Student: The target is a DUF4123 domain-containing protein from Alkalimarinus: MSSLKSDLQLATLVLSETDAFDYLLIDGVKMEPVLQWVYQHIDNPEWYPLYKNTRYQDVLDISPCLVKVSIESDILHLFESELGPKGAAIWLRSPYELEVLGSTLSRLLWITTEDGRYLHYRFYDPTSLSRLMPALTSDECAELYRGTESITWFNAQQQSWQKMTLPKTEAPLPQPSDLVFKPQWLDALLTANE

The starting design is a nanobody: EVQLVESGGGLVQAGGSLRLSCAASGSTISAYIRRWYRQAPGKQRELVASIRSDGSTYYVDSVKGRFTISRDNAENTLYLQMNSLKPEDTAVYYCWDLINEDTLEFYWGQGTQVTVSS

Folding the sequences together gives this model.
């Protein structure tokens, strides 16, 4: 079953005993320029821009950028003190390697509404995560974010760290396809700054 | 829909100056980010300069100190002042506006040619 946890302290949430990889997913609009930050803080970084091989491939410099990291590095401290609270990044754990995870996550960038509109969706935005996650059932969450083991982000409205943990599955990763959003999911996302 | 129209390009000798303009129509609201890009023949399009809604700016190293990005919100116009031009600045220059940071709605201009002769 998928589970949502909240805590005032990131350290309480990030411990894991699984053999999964750690990643940052960095917002390329909020963290300009993303790759300068990456190369400044990580030796020989491994990264994947989610716009690669998509309709936005001509603006890779604003792409959300998936970066392989280690929980034992200073990167966790930078996430806690800077990137997470600014809404510029989220922390992912996944059993999949960088390119496999990156291409799988790229399918979430483009959604179709039930009335046929085709929209870019910033699934990596902490405000969007905070709005959508409560509107999903456990099964919906596991299907939508399949390929991830957990997602950790900062909820600025609650001033707390939140983590969604997804159940293990032996199901194959979803293929690239248009993702159809239910109206109530869109309502949750579109209830912005009242 | 937003439309972007660049102007001010042309032929100039090395060491000269040009001022590019990009007029935005279809909306009077400030864009979240406004940028200049350039593309030389056979090369990838590259960022030149960026200005955000809070006024902060960014420049690629090759133009820093020579180029200045600025905006006039009353006229909904973006500028690029290019000084001390070099032949390697020869390119088509495009403006680019990110209107909505949540949906990543952005628009490209059609481009204006800048040619710097020795």
């Amino acid at each position: 079953m998928s589970s949502l946890k909240s805590d005032l302290q990131l350290a309480t949430l990030v411990l894991s005993e699984t053999d999964a990889f750690d990643y940052l997913l960095i917002d390329g609009v909020k963290m300009e320029p993303v790759l300068q930050w990456v190369y400044q803080h990580i030796d020989n970084p491994e990264w994947y821009p989610l716009y690669k091989n998509t309709r936005y491939q001509d603006v890779l410099d604003i792409s959300p950028c998936l970066v392989k990291v280690s929980i034992e590095s200073d990167i966790l401290h930078l996430f806690e003190s800077e990137l997470g609270p600014k809404g510029a990044a989220i922390w992912l754990r996944s059993p999949y390697e960088l390119e496999v995870l990156g291409s799988t996550l790229s399918r979430l960038l483009w959604i179709t509404t039930e009335d046929g509109r085709y929209l870019h969706y910033r699934f990596y935005d902490p405000t969007s995560l905070s709005r959508l996650m409560p509107a999903l059932t456990s099964d919906e969450c596991a299907e939508l974010y399949r390929g991830t083991e957990s997602i950790t982000w900062f909820n600025a409205q609650q001033q707390s760290w939140q983590k969604m943990t997804l159940p293990k599955t032996e199901a194959p990763l979803p293929q690239p396809s248009d993702l159809v959003f239910k109206p109530q999911w869109l309502d949750a996302l579109l209830t912005a700054n009242e | 829909e937003v439309q972007l129209v660049e102007s001010g390009g042309g032929l100039v000798q090395a060491g000269g100056s040009l001022r590019l303009s990009c007029a935005a129509s279809g909306s009077t609201i400030s864009a979240y980010i406004r940028r200049w890009y350039r593309q030389a023949p056979g090369k990838q399009r590259e960022l030149v300069a960026s200005i955000r809604s809070d006024g902060s700016t960014y420049y690629v190293d090759s133009v820093k100190g020579r180029f200045t990005i600025s905006r006039d919100n009353a006229e909904n116009t973006l500028y690029l002042q290019m000084n001390s031009l070099k032949p390697e600045d020869t390119a088509v220059y495009y403006c680019w506006d990110l209107i909505n940071e949540d949906t990543l709605e952005f628009y490209w201009g059609q481009g204006t040619q800048v040619t710097v002769s020795s």

How does it sit on the target?

Tutor: Numbering sequentially along each chain, binder Arg35, Tyr37, Ser50 and Arg52 form a polar network with target Glu32 and Asp61. In CDR3, Trp96, Leu98 and Phe106 cover target Val29, Tyr56, Val59 and Ile62, while binder Glu101, Asp102 and Leu104 meet target Arg122. All structures and outcomes here come from computation, not experiment.

Student: Each step starts from the best design so far, the incumbent. What does S50A do?

Tutor: It brings a large predicted loss. Binder Ser50 hydrogen-bonds to target Glu32, and with alanine no reliable pose emerges. That small hydroxyl appears to be an important partner for the carboxylate.

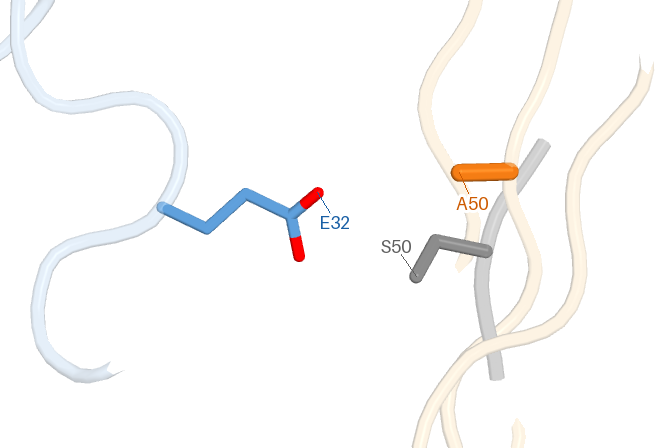
S50A beside target Glu32, with the old side chain gray, the new one orange and target residues blue. Throughout, dashed lines are the polar contacts of just the one model drawn; the text follows the consensus of the predictions, so the two can differ.

Student: And I33M?

Tutor: A predicted gain, so it becomes the incumbent. Binder Ile33 only grazes target Val29; methionine also brushes Glu32, and binder Tyr58 now rests against that glutamate. The longer, flexible chain may fit this edge better.

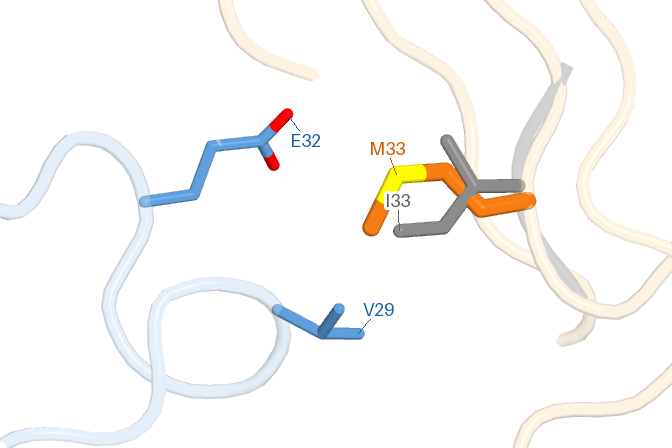
I33M with target Val29 and Glu32.

Student: What about R35E?

Tutor: It is predicted to destabilize the complex greatly. Binder Arg35 forms salt bridges with target Glu32 and Asp61. Glutamate presumably repels both, and the binder's placement becomes uncertain.

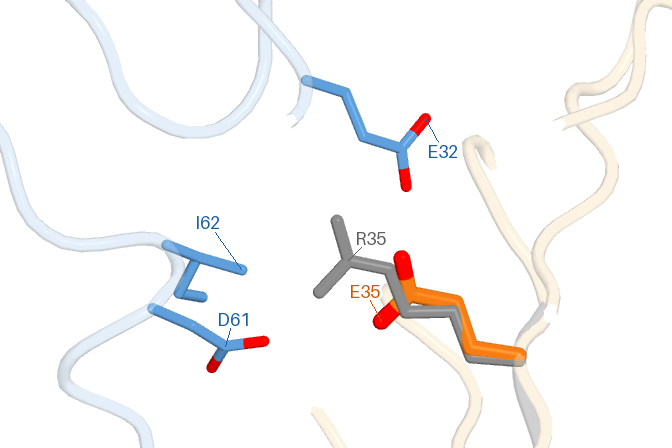
R35E, overlaid on the earlier pose, with target Glu32, Asp61 and Ile62.

Student: How does R35H+R52D+L104H fare?

Tutor: The predicted loss is large, with no dependable pose. Both binder arginines that pair with target Glu32 disappear, as does the leucine against target His120 and Arg122. Lost charge pairing is a plausible cause, but this step isolates no single change.

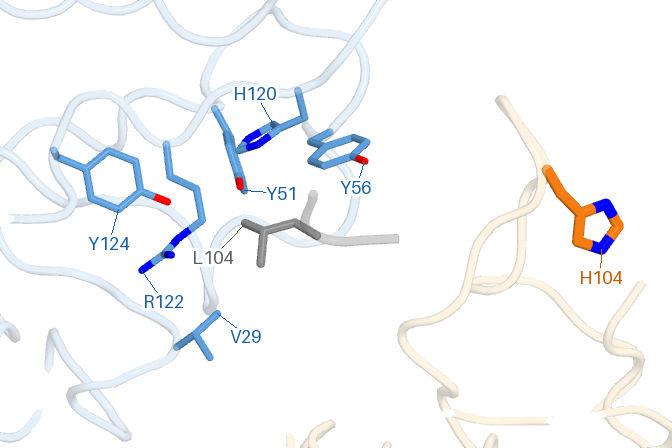
L104H, overlaid on the earlier pose, with target Tyr56, His120, Arg122 and neighbours.

Student: And L98R?

Tutor: Another large predicted loss. Binder Leu98 lies against target Val29, a nonpolar contact that probably cannot accommodate a long, charged side chain. The resulting structure is too uncertain to show new contacts.

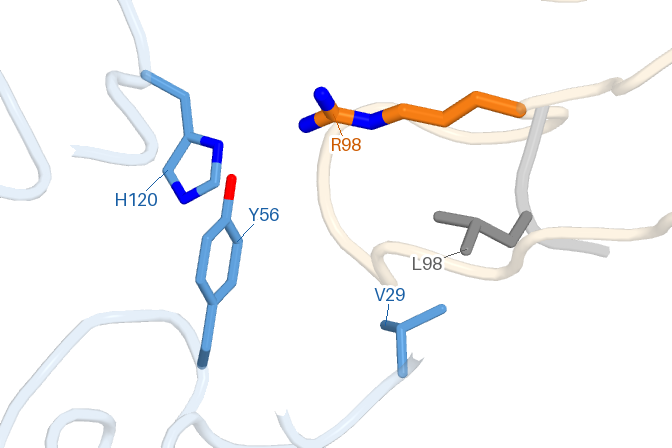
L98R with target Val29, Tyr56 and His120.

Student: What happens with R52E+W96Y+F106Q?

Tutor: Together they are predicted to destabilize the complex severely, leaving no trustworthy pose. An acid replaces the arginine paired with target Glu32, and the binder rings covering target Ile62, Tyr56 and Val59 shrink or vanish. Any of these could contribute.

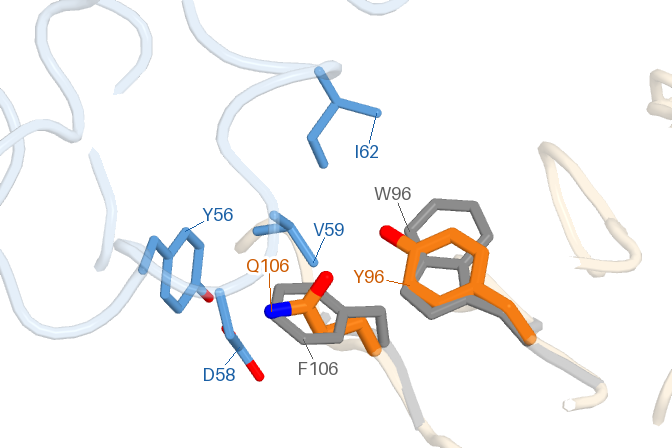
W96Y+F106Q, overlaid on the earlier pose, with target Tyr56, Asp58, Val59 and Ile62.

Student: What about L98Y?

Tutor: It gives a large predicted loss. Tyrosine still meets target Val29, but binder Leu104 loses its backbone hydrogen bond to target Tyr56 and its contact with Arg122. New packing on Tyr56 and a salt bridge from binder Glu101 to Arg122 do not compensate. The bulky ring may displace the loop.

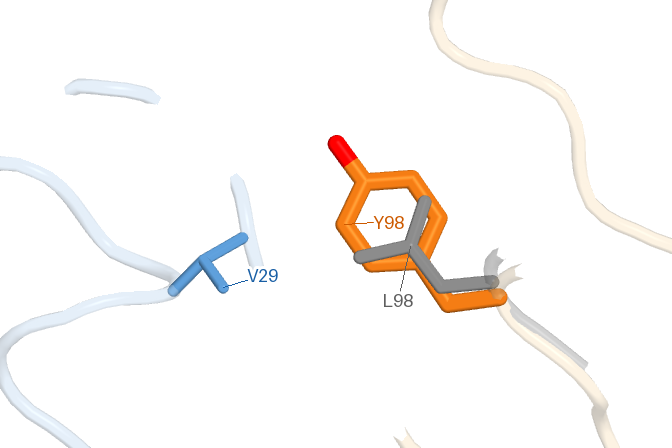
L98Y with target Val29.

Student: And L104Q?

Tutor: Predicted stability is essentially unchanged, so leucine stays. Glutamine keeps the contacts with target Tyr56, His120 and Arg122 and adds a hydrogen bond to Tyr51. Meanwhile binder Glu101 pairs with target Arg122 but approaches the like-charged Asp27, so benefits and costs may cancel.

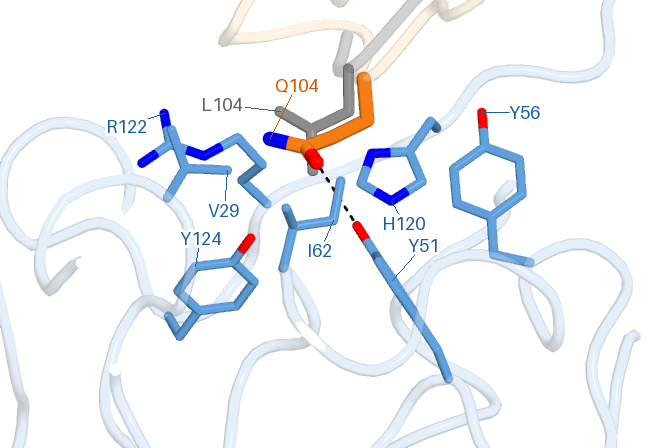
L104Q with target Tyr51, Tyr56, His120, Arg122 and neighbours.

Student: How about L104M?

Tutor: This is predicted to stabilize the complex and is carried forward. Methionine retains leucine's contacts and also reaches target Val29 and Ile62. An unbranched, nonpolar chain seems to fill this space better.

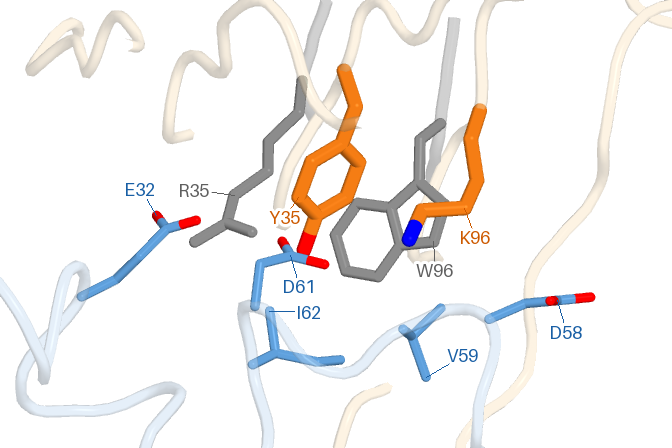
R35Y+W96K with target Glu32, Asp58, Val59, Asp61 and Ile62.

Student: Before L104M is adopted, there is also a step on the incumbent that still has Leu104: R35Y+W96K+D102E. How does that one compare?

Tutor: It brings a large predicted loss, and the pose is unresolved. It removes the salt bridges from binder Arg35 to target Glu32 and Asp61, puts a charge where tryptophan covers target Ile62, and lengthens an acid that only skims target Arg122. Their shares cannot be separated. That variant is dropped, and L104M, which follows it, supplies the new incumbent.

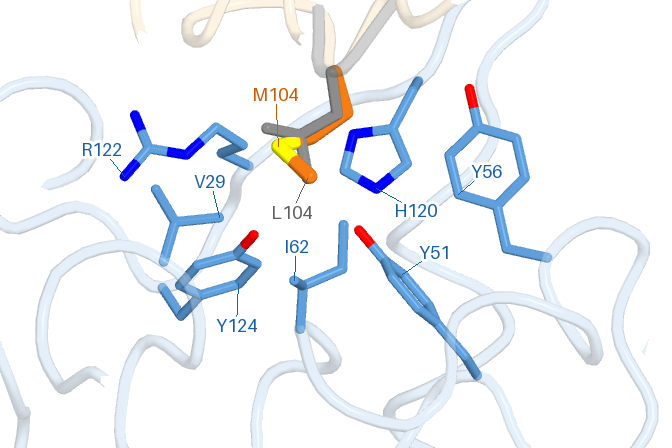
L104M with target Val29, Tyr56, Ile62, His120, Arg122 and neighbours.

Student: With Met33 and Met104 in place, what does T103Q do?

Tutor: The prediction is neutral, and threonine stays. Either residue only brushes target Tyr56 and His120, with glutamine also near Leu119, so the position looks peripheral. Binder Glu101 trades its backbone hydrogen bond to target Arg122 for a salt bridge, again nearing target Asp27.

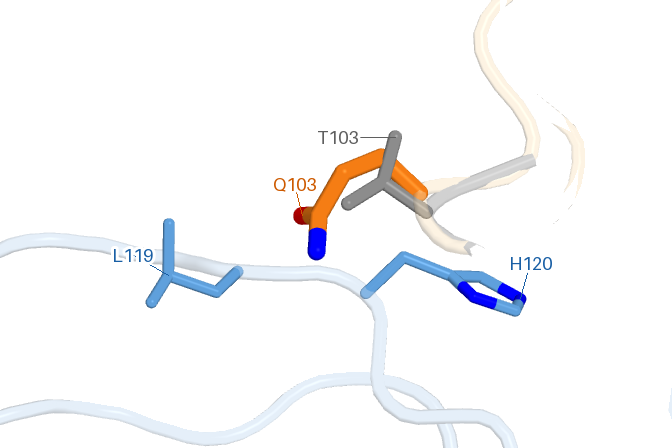
T103Q with target Leu119 and His120.

Student: And R52Y?

Tutor: A large predicted loss follows. Tyrosine touches and hydrogen-bonds to target Glu32, but gives up arginine's salt bridge there and its hydrogen bond to the backbone of target Val29. A neutral donor apparently cannot replace the positive charge.

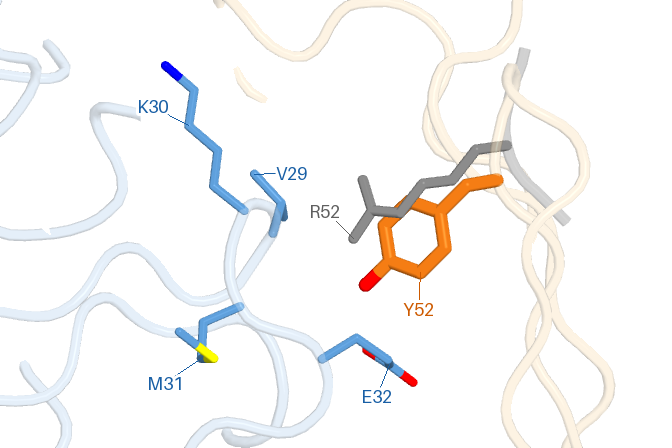
R52Y with target Val29, Lys30, Met31 and Glu32.

Student: What about F106Y?

Tutor: It yields a predicted gain and joins the incumbent. The ring stays against target Tyr56 and Val59, while the added hydroxyl hydrogen-bonds to Asp58, probably a benefit because the ring's packing survives. Binder Trp96 also gains contact with Val59. Binder Met104 shifts toward target Tyr51, leaving Val29 and Ile62 and losing its backbone bond to Tyr56.

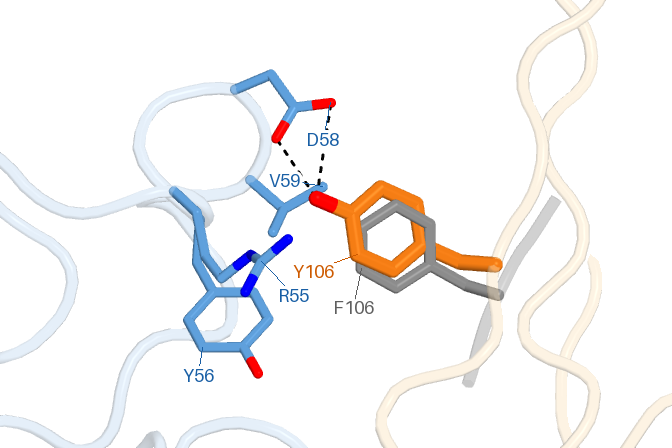
F106Y with target Arg55, Tyr56, Asp58 and Val59.

Student: How does A31S+Y32R+E101Y fare?

Tutor: The set is predicted to stabilize the complex, and all three are kept. Binder position 31 makes no lasting contact, and position 32 touches target Val29 either way. Binder Tyr101 gives up the salt bridge to target Arg122 but still lies against it and Val29, adding hydrogen bonds to Asp27 and Tyr124.

Replacing an acid near Asp27 with a donor is an appealing explanation, though it is not isolated. Elsewhere, binder Met33 and Arg35 settle against target Glu32, while binder Arg52 loses its bond to the Val29 backbone.

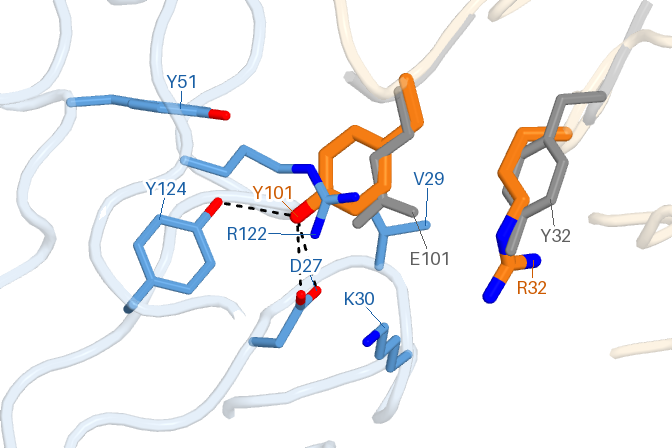
Y32R+E101Y with target Asp27, Val29, Arg122, Tyr124 and neighbours.

Student: And W96L?

Tutor: It makes little predicted difference, so tryptophan remains. Leucine loses target Ile62 and only grazes Val59, but binder Trp108 now rests on that valine, which may compensate.

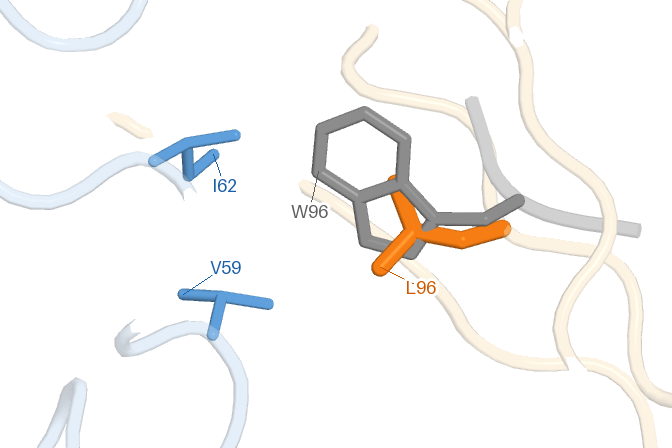
W96L with target Val59 and Ile62.

Student: What does M33I+S56R+Y101E do?

Tutor: It is predicted to destabilize the complex substantially. Binder Ile33 keeps methionine's contacts, and position 56 has no lasting contact before or after. Binder Glu101 regains the salt bridge to target Arg122 but loses the hydrogen bonds to Asp27 and Tyr124. That fits a preference for tyrosine, although the other changes may share the blame.

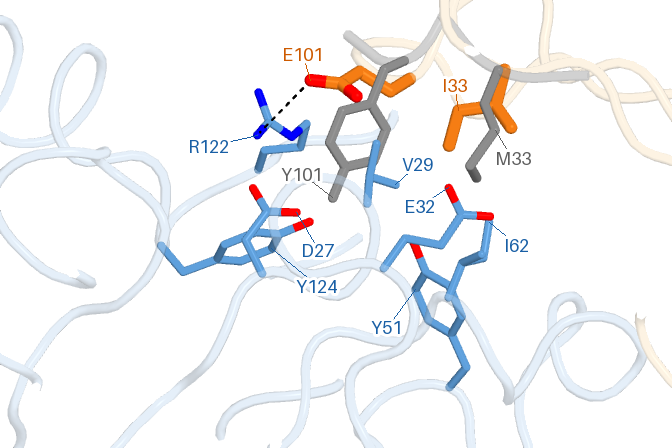
M33I+Y101E with target Asp27, Val29, Glu32, Arg122, Tyr124 and neighbours.

Student: Which design is best overall?

Tutor: The one carrying A31S+Y32R+I33M+E101Y+L104M+F106Y, a large predicted gain over the start, with a confidently modelled interface: EVQLVESGGGLVQAGGSLRLSCAASGSTISSRMRRWYRQAPGKQRELVASIRSDGSTYYVDSVKGRFTISRDNAENTLYLQMNSLKPEDTAVYYCWDLINYDTMEYYWGQGTQVTVSS

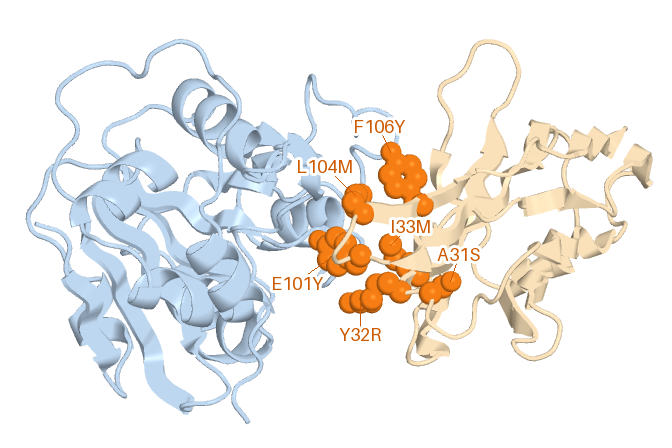
The final complex, with the target pale blue, the binder pale orange and side chains that differ from the start as orange spheres.

Student: What does this target want from a binder?

Tutor: The predictions favor positive charge and hydrogen-bond donors facing target Glu32 and Asp61, supplied by binder Arg35, Arg52, Ser50 and Tyr37. They favor leucine at binder position 98 against target Val29, and flexible, nonpolar methionines at binder positions 33 and 104.

Tyrosine suits places where a ring can pack while its hydroxyl reaches an acid: binder Tyr106 at target Asp58 and, less certainly because it never changes alone, binder Tyr101 at target Asp27. Binder position 96 tolerates leucine, and 103 tolerates glutamine.

The predictions argue against reversing the charge at binder position 35, neutralizing it at 52, removing the hydroxyl at 50, or putting a charged or bulky aromatic residue at 98.